# Reading the interface between a nanobody and a DUF190 protein

The target is a bacterial DUF190 domain-containing protein: MKPGLAKRLRIYLGESDHYQGQPLYHWIVKKARELGLAGATVYRGIEGFGATSRIHSARLLALSSDLPILVEIVDTEPYIEKILPFLQECLSGSLLTIEDVEALKYEEGASK

The starting binder is a nanobody: EVQLVESGGGLVQAGGSLRLSCVASGITIEFNMLAWYRQPPGNERDWVATIIGKFTFYADSVKGRFTVSRDNAKNTLYLQMNSLEPEDTATYYCWDNFNAIWGQGTLVTVSS

On the target, the site combines helical residues (Glu77, Ile80, Glu81, Leu84, Pro85, Leu87, Gln88 and Glu89), a loop from Leu91 to Ser94, and strand residues (Lys7, Leu96 and Ile98 to Asp100). The nanobody meets it with its framework and its three variable loops, CDR1, CDR2 and CDR3. Numbering is sequential along each chain, not by an antibody scheme.

Every structure and outcome here is a computer prediction, and none has been measured. Each mutant carries one substitution in the nanobody and is compared with the parent, the best design up to that point.

## 1. Position 57 in CDR2

What happens when phenylalanine 57 is changed to leucine? The substitution is predicted to be harmless, though it brings no gain. Phe57 lies against the target's Glu77, Ile80, Glu81, Leu84 and Ile98, whereas the smaller leucine meets Leu84, Pro85 and Gln88.

The whole nanobody shifts. Its Ile52 trades the target's Ile98 for Leu84, its Trp47 trades Pro85 for Gln88, and its Met33 reaches Leu91, while its Thr50 leaves Leu84. The new contacts may roughly offset the lost ones. The starting design remains the parent.

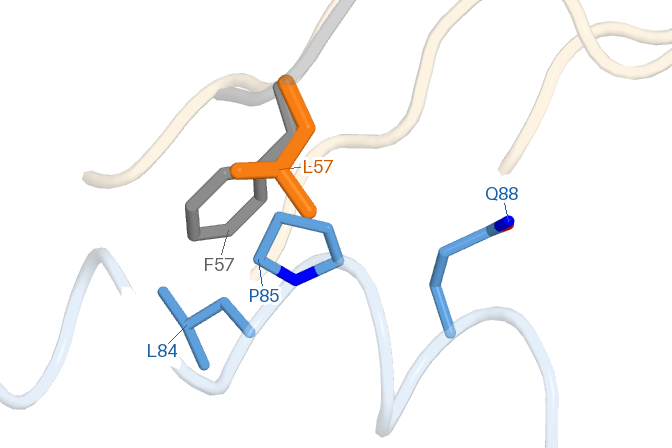
Phenylalanine 57 to leucine near target Leu84, Pro85 and Gln88, with the old binder laid onto the new pose, the old side chain in gray, the new in orange and target residues in blue. Here and below, any dashes link polar atoms that lie close in one sampled model; only those that persist from model to model count as bonds in the text.

## 2. Position 52 in CDR2

How does the nanobody respond to isoleucine 52 to lysine? Computed binding goes down sharply. Ile52 rests on the target's Leu96 and Ile98, a hydrophobic strand surface. The mutant cannot be placed reliably, but burying a charge there would probably be costly. The parent stays.

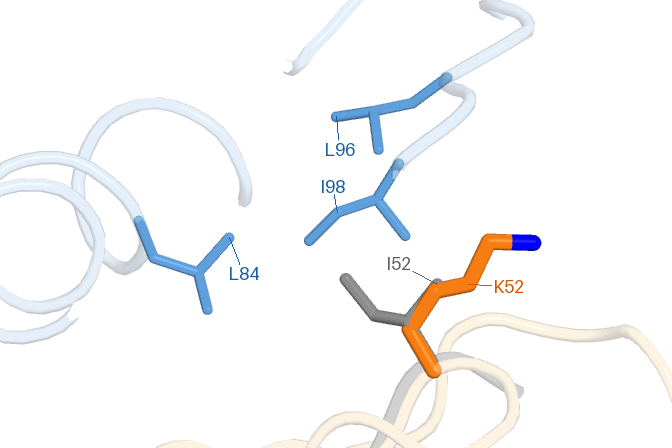
Isoleucine 52 to lysine, laid onto the parent's pose, with target Leu84, Leu96 and Ile98.

## 3. Position 50 in CDR2

What does threonine 50 to isoleucine do? It is predicted to be harmful. Thr50 touches the target's Leu84 and Gln88 and hydrogen-bonds to the latter. Isoleucine keeps the branched shape but is larger and has no hydroxyl, so crowding or the missing bond could be responsible. The mutant's position is uncertain, and it is dropped.

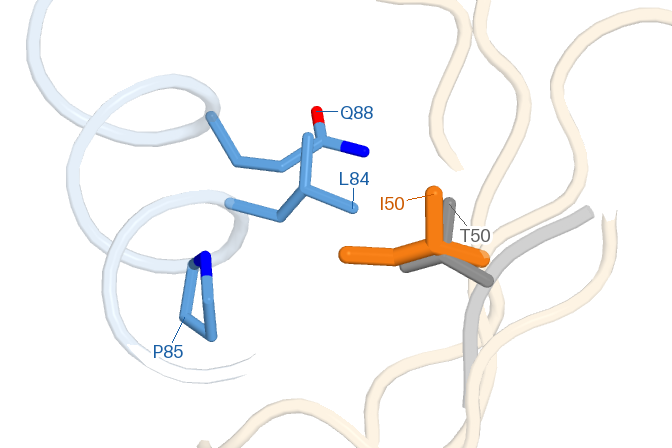
Threonine 50 to isoleucine beside target Leu84, Pro85 and Gln88.

## 4. Position 55 in CDR2

And phenylalanine 55 to leucine? This mutant goes down a long way in computed binding and is set aside. The parent's ring lies across the target's Lys7, Ile98, Glu99 and Asp100. Even charged residues have hydrocarbon stems that a flat ring can cover, and leucine may cover them poorly, although no dependable structure shows this.

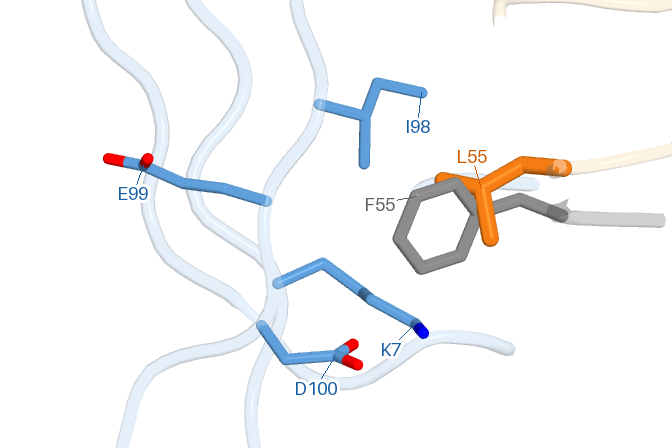
Phenylalanine 55 to leucine with target Lys7, Ile98, Glu99 and Asp100.

## 5. Position 57 in CDR2

What is the effect of phenylalanine 57 to tryptophan? It is predicted to be very harmful, so the parent stands. Phe57 sits between the target's helix, around Ile80 and Leu84, and Ile98 on the strand. The double ring may be too bulky for that space, and the mutant finds no convincing placement.

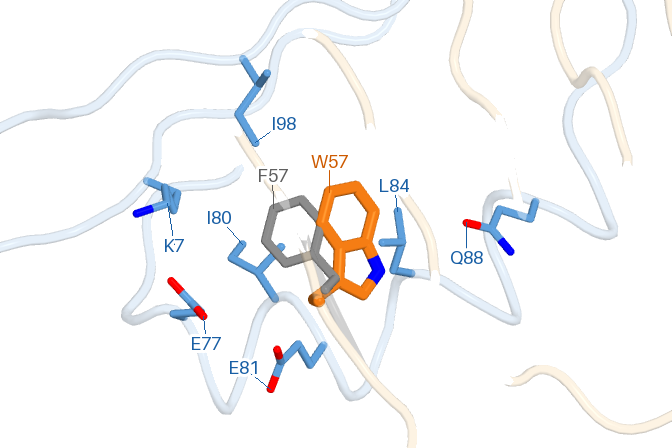
Phenylalanine 57 to tryptophan, laid onto the parent's pose, among target Lys7, Glu77, Ile80, Glu81, Leu84, Gln88 and Ile98.

## 6. Position 52 in CDR2

How does isoleucine 52 to tryptophan fare? Computed binding goes down steeply, and the mutant is discarded. Tryptophan is largely hydrophobic, like the target's Leu96 and Ile98, yet the modelled complex becomes unreliable. Together with the lysine result, this suggests that isoleucine's compact shape matters as well as its lack of charge.

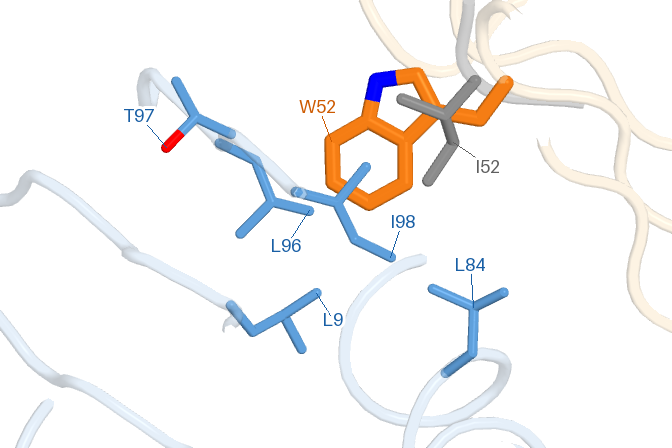
Isoleucine 52 to tryptophan near target Leu9, Leu84, Leu96, Thr97 and Ile98.

## 7. Position 57 in CDR2

What follows from phenylalanine 57 to tyrosine? Small as the substitution is, it is predicted to be very harmful. It adds only a hydroxyl to the ring, but near the target's Ile80, Leu84 and Ile98 that group may lack room or a hydrogen-bond partner. Where the mutant sits is unclear, and Phe57 stays.

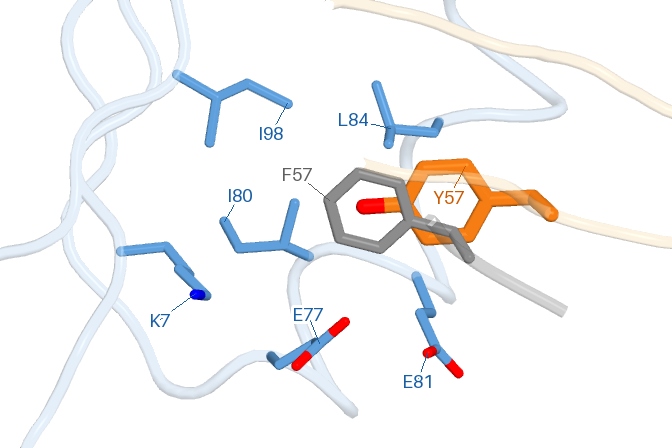
Phenylalanine 57 to tyrosine among target Lys7, Glu77, Ile80, Glu81, Leu84 and Ile98.

## 8. Position 52 in CDR2

What about isoleucine 52 to histidine? Computed binding goes far down, with no trustworthy arrangement of the two proteins. Histidine is smaller than tryptophan, but flat and polar, and is probably a poor partner for the target's Leu96 and Ile98. The parent keeps its isoleucine.

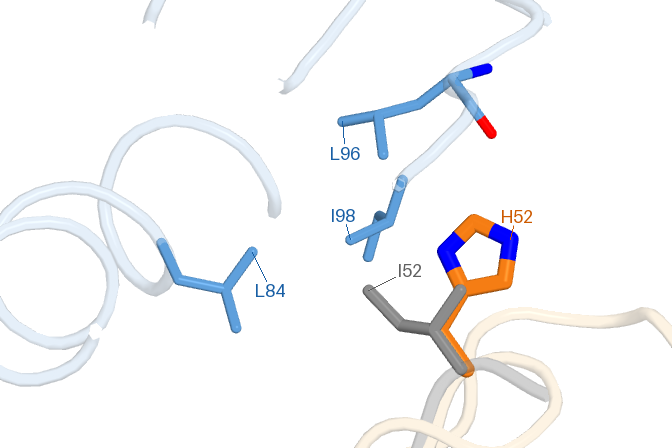
Isoleucine 52 to histidine with target Leu84, Leu96 and Ile98.

## 9. Position 55 in CDR2

Which way does phenylalanine 55 to tryptophan move the prediction? It is predicted to be harmful, though less so than leucine at this position. An aromatic face may preserve some of the fit over the target's Lys7 and Ile98 to Asp100, while the larger ring fits less neatly. That is a guess, since the mutant's placement is doubtful. The parent is unchanged.

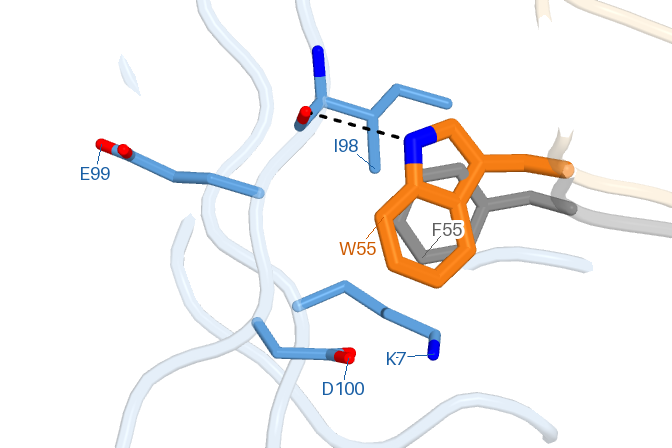
Phenylalanine 55 to tryptophan with target Lys7, Ile98, Glu99 and Asp100.

## 10. Position 97 in CDR3

What happens with asparagine 97 to threonine? Computed binding goes up, and this mutant becomes the parent. Asn97 hydrogen-bonds to the target's backbone at Gln88 and Leu91, where the helix gives way to the loop. Threonine gives up those bonds and nestles against the same residues instead. The nanobody's Phe57 also gains contact with the target's Lys7.

A hydrogen bond at an interface replaces one with water, so its net value can be small. Here, close contact from a compact, branched side chain seems to be worth more.

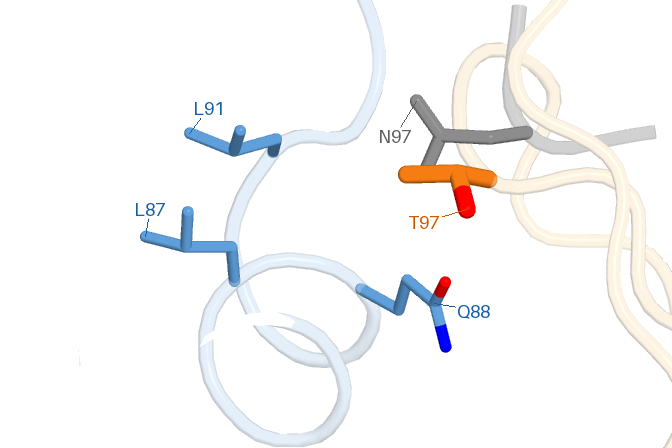
Asparagine 97 to threonine beside target Leu87, Gln88 and Leu91.

## 11. Position 57 in CDR2

With Thr97 in place, what does phenylalanine 57 to leucine do? This time it is predicted to be very harmful, and the mutant, which has no credible placement, is dropped. The ring being removed now touches the target's Lys7 as well as Glu77, Ile80, Glu81, Leu84 and Ile98. Perhaps the shift that accommodated leucine earlier is less favorable with Thr97. A substitution tolerated in one parent need not be tolerated in another.

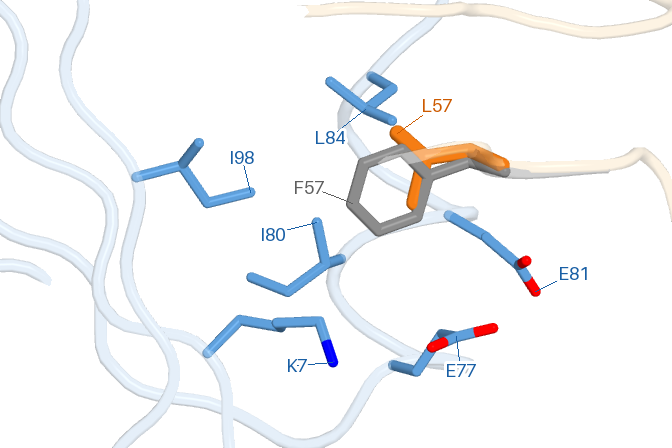
Phenylalanine 57 to leucine, laid onto the parent's pose, among target Lys7, Glu77, Ile80, Glu81, Leu84 and Ile98.

## 12. Position 50 in CDR2

How does threonine 50 to arginine turn out? Computed binding goes down heavily, so Thr50 stays. Arginine can donate hydrogen bonds, but its long, charged side chain probably cannot fit where threonine meets the target's Leu84 and Gln88. Its structure is unresolved, but this and the isoleucine result both point to limited room.

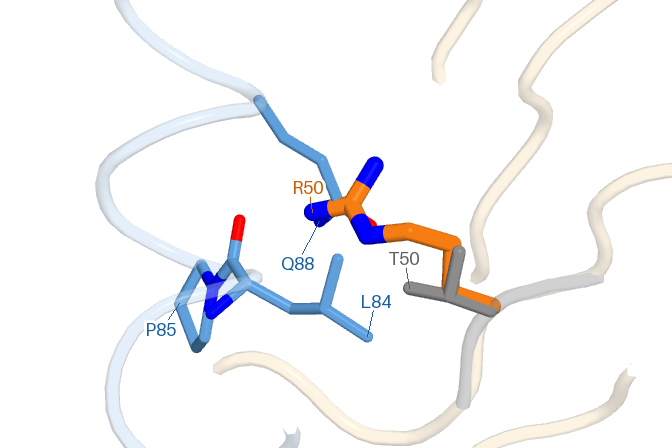
Threonine 50 to arginine, laid onto the parent's pose, with target Leu84, Pro85 and Gln88.

## 13. Position 57 in CDR2

What comes of phenylalanine 57 to proline? The substitution is predicted to be severely harmful and is not kept. Proline lacks the reach to span the target's helix and strand. It also constrains the backbone next to the nanobody's Tyr58, which makes a backbone hydrogen bond with the target's Glu81. The modelled complex is too uncertain to separate these explanations.

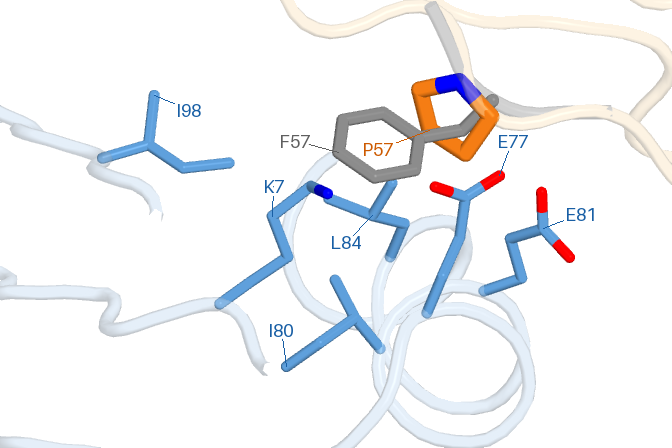
Phenylalanine 57 to proline, laid onto the parent's pose, among target Lys7, Glu77, Ile80, Glu81, Leu84 and Ile98.

## 14. Position 57 in CDR2

And phenylalanine 57 to histidine? Down goes computed binding, by a wide margin, and no clear binding position emerges. Histidine keeps a flat ring, but a smaller, more polar one that likely suits the target's Ile80, Leu84 and Ile98 poorly. The parent is retained.

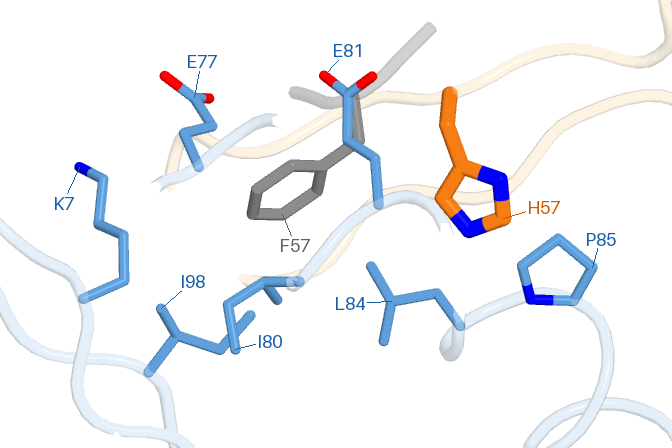
Phenylalanine 57 to histidine among target Lys7, Glu77, Ile80, Glu81, Leu84, Pro85 and Ile98.

## 15. Position 57 in CDR2

What does the nanobody make of phenylalanine 57 to alanine? This is predicted to be very harmful, and the parent stands. Alanine removes the ring without adding bulk or polarity, making it a fairly direct test of the ring's value. Although the mutant cannot be positioned with confidence, the loss suggests that filling the space between the target's helix and strand matters.

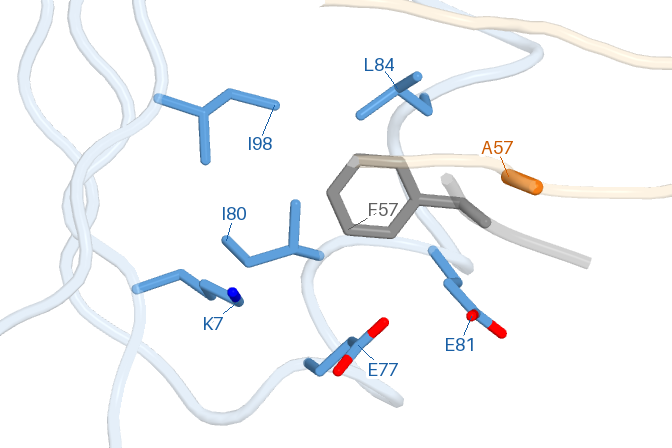
Phenylalanine 57 to alanine among target Lys7, Glu77, Ile80, Glu81, Leu84 and Ile98.

## 16. Position 100 in CDR3

What is the effect of alanine 100 to glutamine? It is predicted to be helpful, and the mutant takes over as the parent. Ala100 only grazes the target's Ser92. The longer glutamine lies against that serine and hydrogen-bonds to the target's backbone at Gln88 and Leu91.

These are the residues Asn97 once bonded to, and the end of a helix typically offers free backbone carbonyls. The nanobody now has both close contact from Thr97 and hydrogen bonds from Gln100, which plausibly explains the gain.

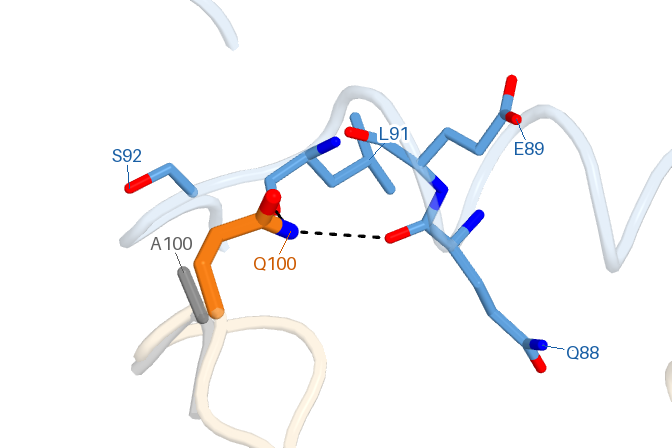
Alanine 100 to glutamine beside target Gln88, Glu89, Leu91 and Ser92.

## 17. Position 57 in CDR2

How does phenylalanine 57 to valine compare? Computed binding goes down greatly, and the mutant is left behind without a reliable structure. Valine is hydrophobic but short, and probably cannot cover the target surface from Lys7 and Ile98 across to the helix as the ring does.

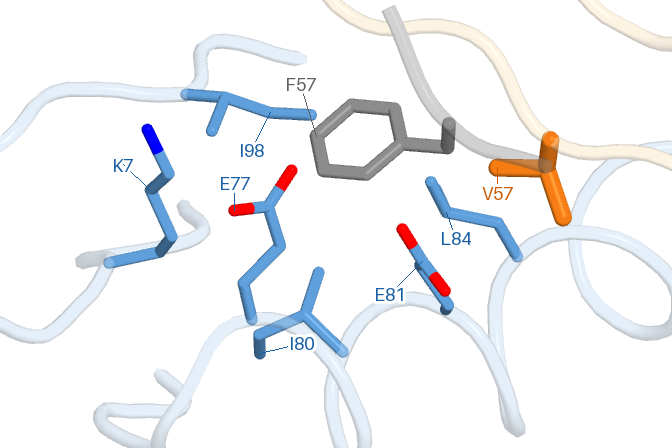
Phenylalanine 57 to valine among target Lys7, Glu77, Ile80, Glu81, Leu84 and Ile98.

## 18. Position 98 in CDR3

What happens when phenylalanine 98 is changed to leucine? The change is predicted to be harmful, so Phe98 stays. Both residues form a hydrogen bond from their backbone to that of the target's Gly93, and both touch Ser94. Leucine even adds contact with Gly93, so the local contacts do not explain the loss. Farther away, the nanobody's Phe57 loses touch with the target's Lys7, which may reflect a small change in seating.

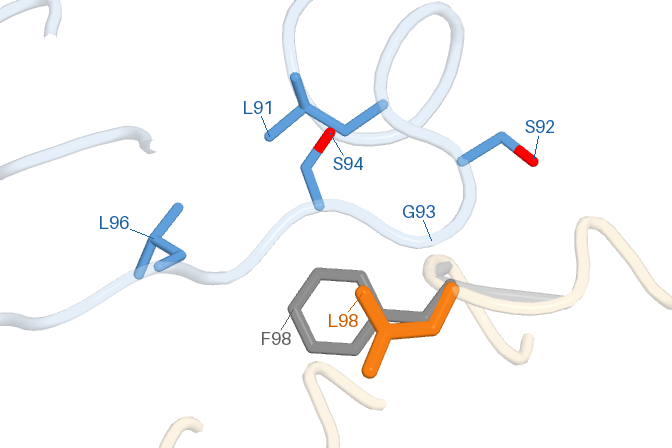
Phenylalanine 98 to leucine near target Leu91, Ser92, Gly93, Ser94 and Leu96.

## 19. Position 31 in CDR1

What does phenylalanine 31 to asparagine do? Computed binding goes up, and the substitution is kept. Neither side chain makes a lasting contact with the target, so the contacts offer no explanation. An indirect effect on the shape of CDR1 is possible but unproven.

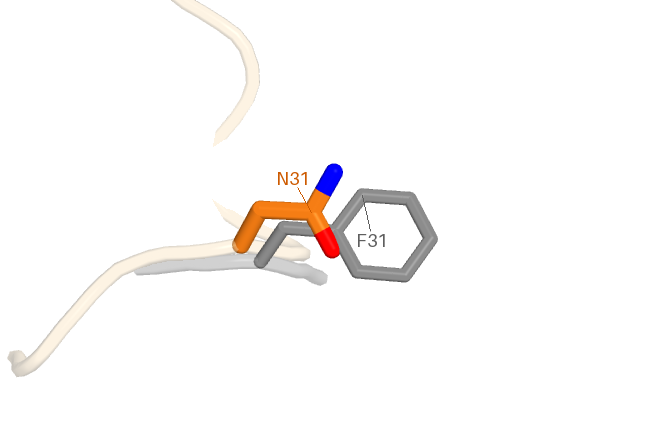
Phenylalanine 31 to asparagine, with no target residue close enough to be drawn.

## What the predictions favor

The best design combines asparagine 97 to threonine, alanine 100 to glutamine and phenylalanine 31 to asparagine. Its computed binding is far above that of the starting design, although its modelled interface is only moderately certain.

Its sequence is: EVQLVESGGGLVQAGGSLRLSCVASGITIENNMLAWYRQPPGNERDWVATIIGKFTFYADSVKGRFTVSRDNAKNTLYLQMNSLEPEDTATYYCWDTFNQIWGQGTLVTVSS

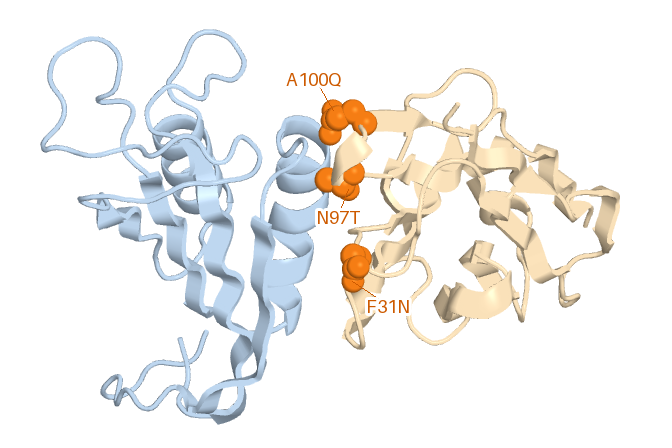
The final complex, with the target in pale blue, the binder in pale orange and the side chains that differ from the start as orange spheres.

The predictions favor a closely fitted, mostly hydrophobic CDR2. Phe57 bridges the target's helix and strand, Phe55 covers its Lys7 and Ile98 to Asp100, and a compact, nonpolar Ile52 meets its Leu96 and Ile98. Position 50 is best served by threonine, small and able to hydrogen-bond with the target's Gln88.

In CDR3, they favor a compact threonine at 97 against the target's Gln88 and Leu91, and a glutamine at 100 long enough to bond with the backbone there. Phenylalanine is preferred to leucine at 98, beside the target's Gly93 and Ser94. Away from the interface, asparagine is preferred to phenylalanine at 31, for reasons unknown.

Other modelled contacts go untested. The nanobody's Met33, Tyr37 and Trp95 gather around the target's Gln88, and its Trp47 touches Glu81 and Pro85. The target's Glu81 also bonds to the backbone of the nanobody's Tyr58 and forms a salt bridge with its Lys63, despite the like charge of its Asp60 nearby.

The predictions argue against bulk at 50, charge or rings at 52, and replacing either CDR2 phenylalanine with something larger or smaller. At 57, more polar rings also fare badly, and leucine is tolerated only in the starting design, with a shifted pose. Overall, they favor keeping the CDR2 fit intact while adding contact where the target's helix runs into its loop.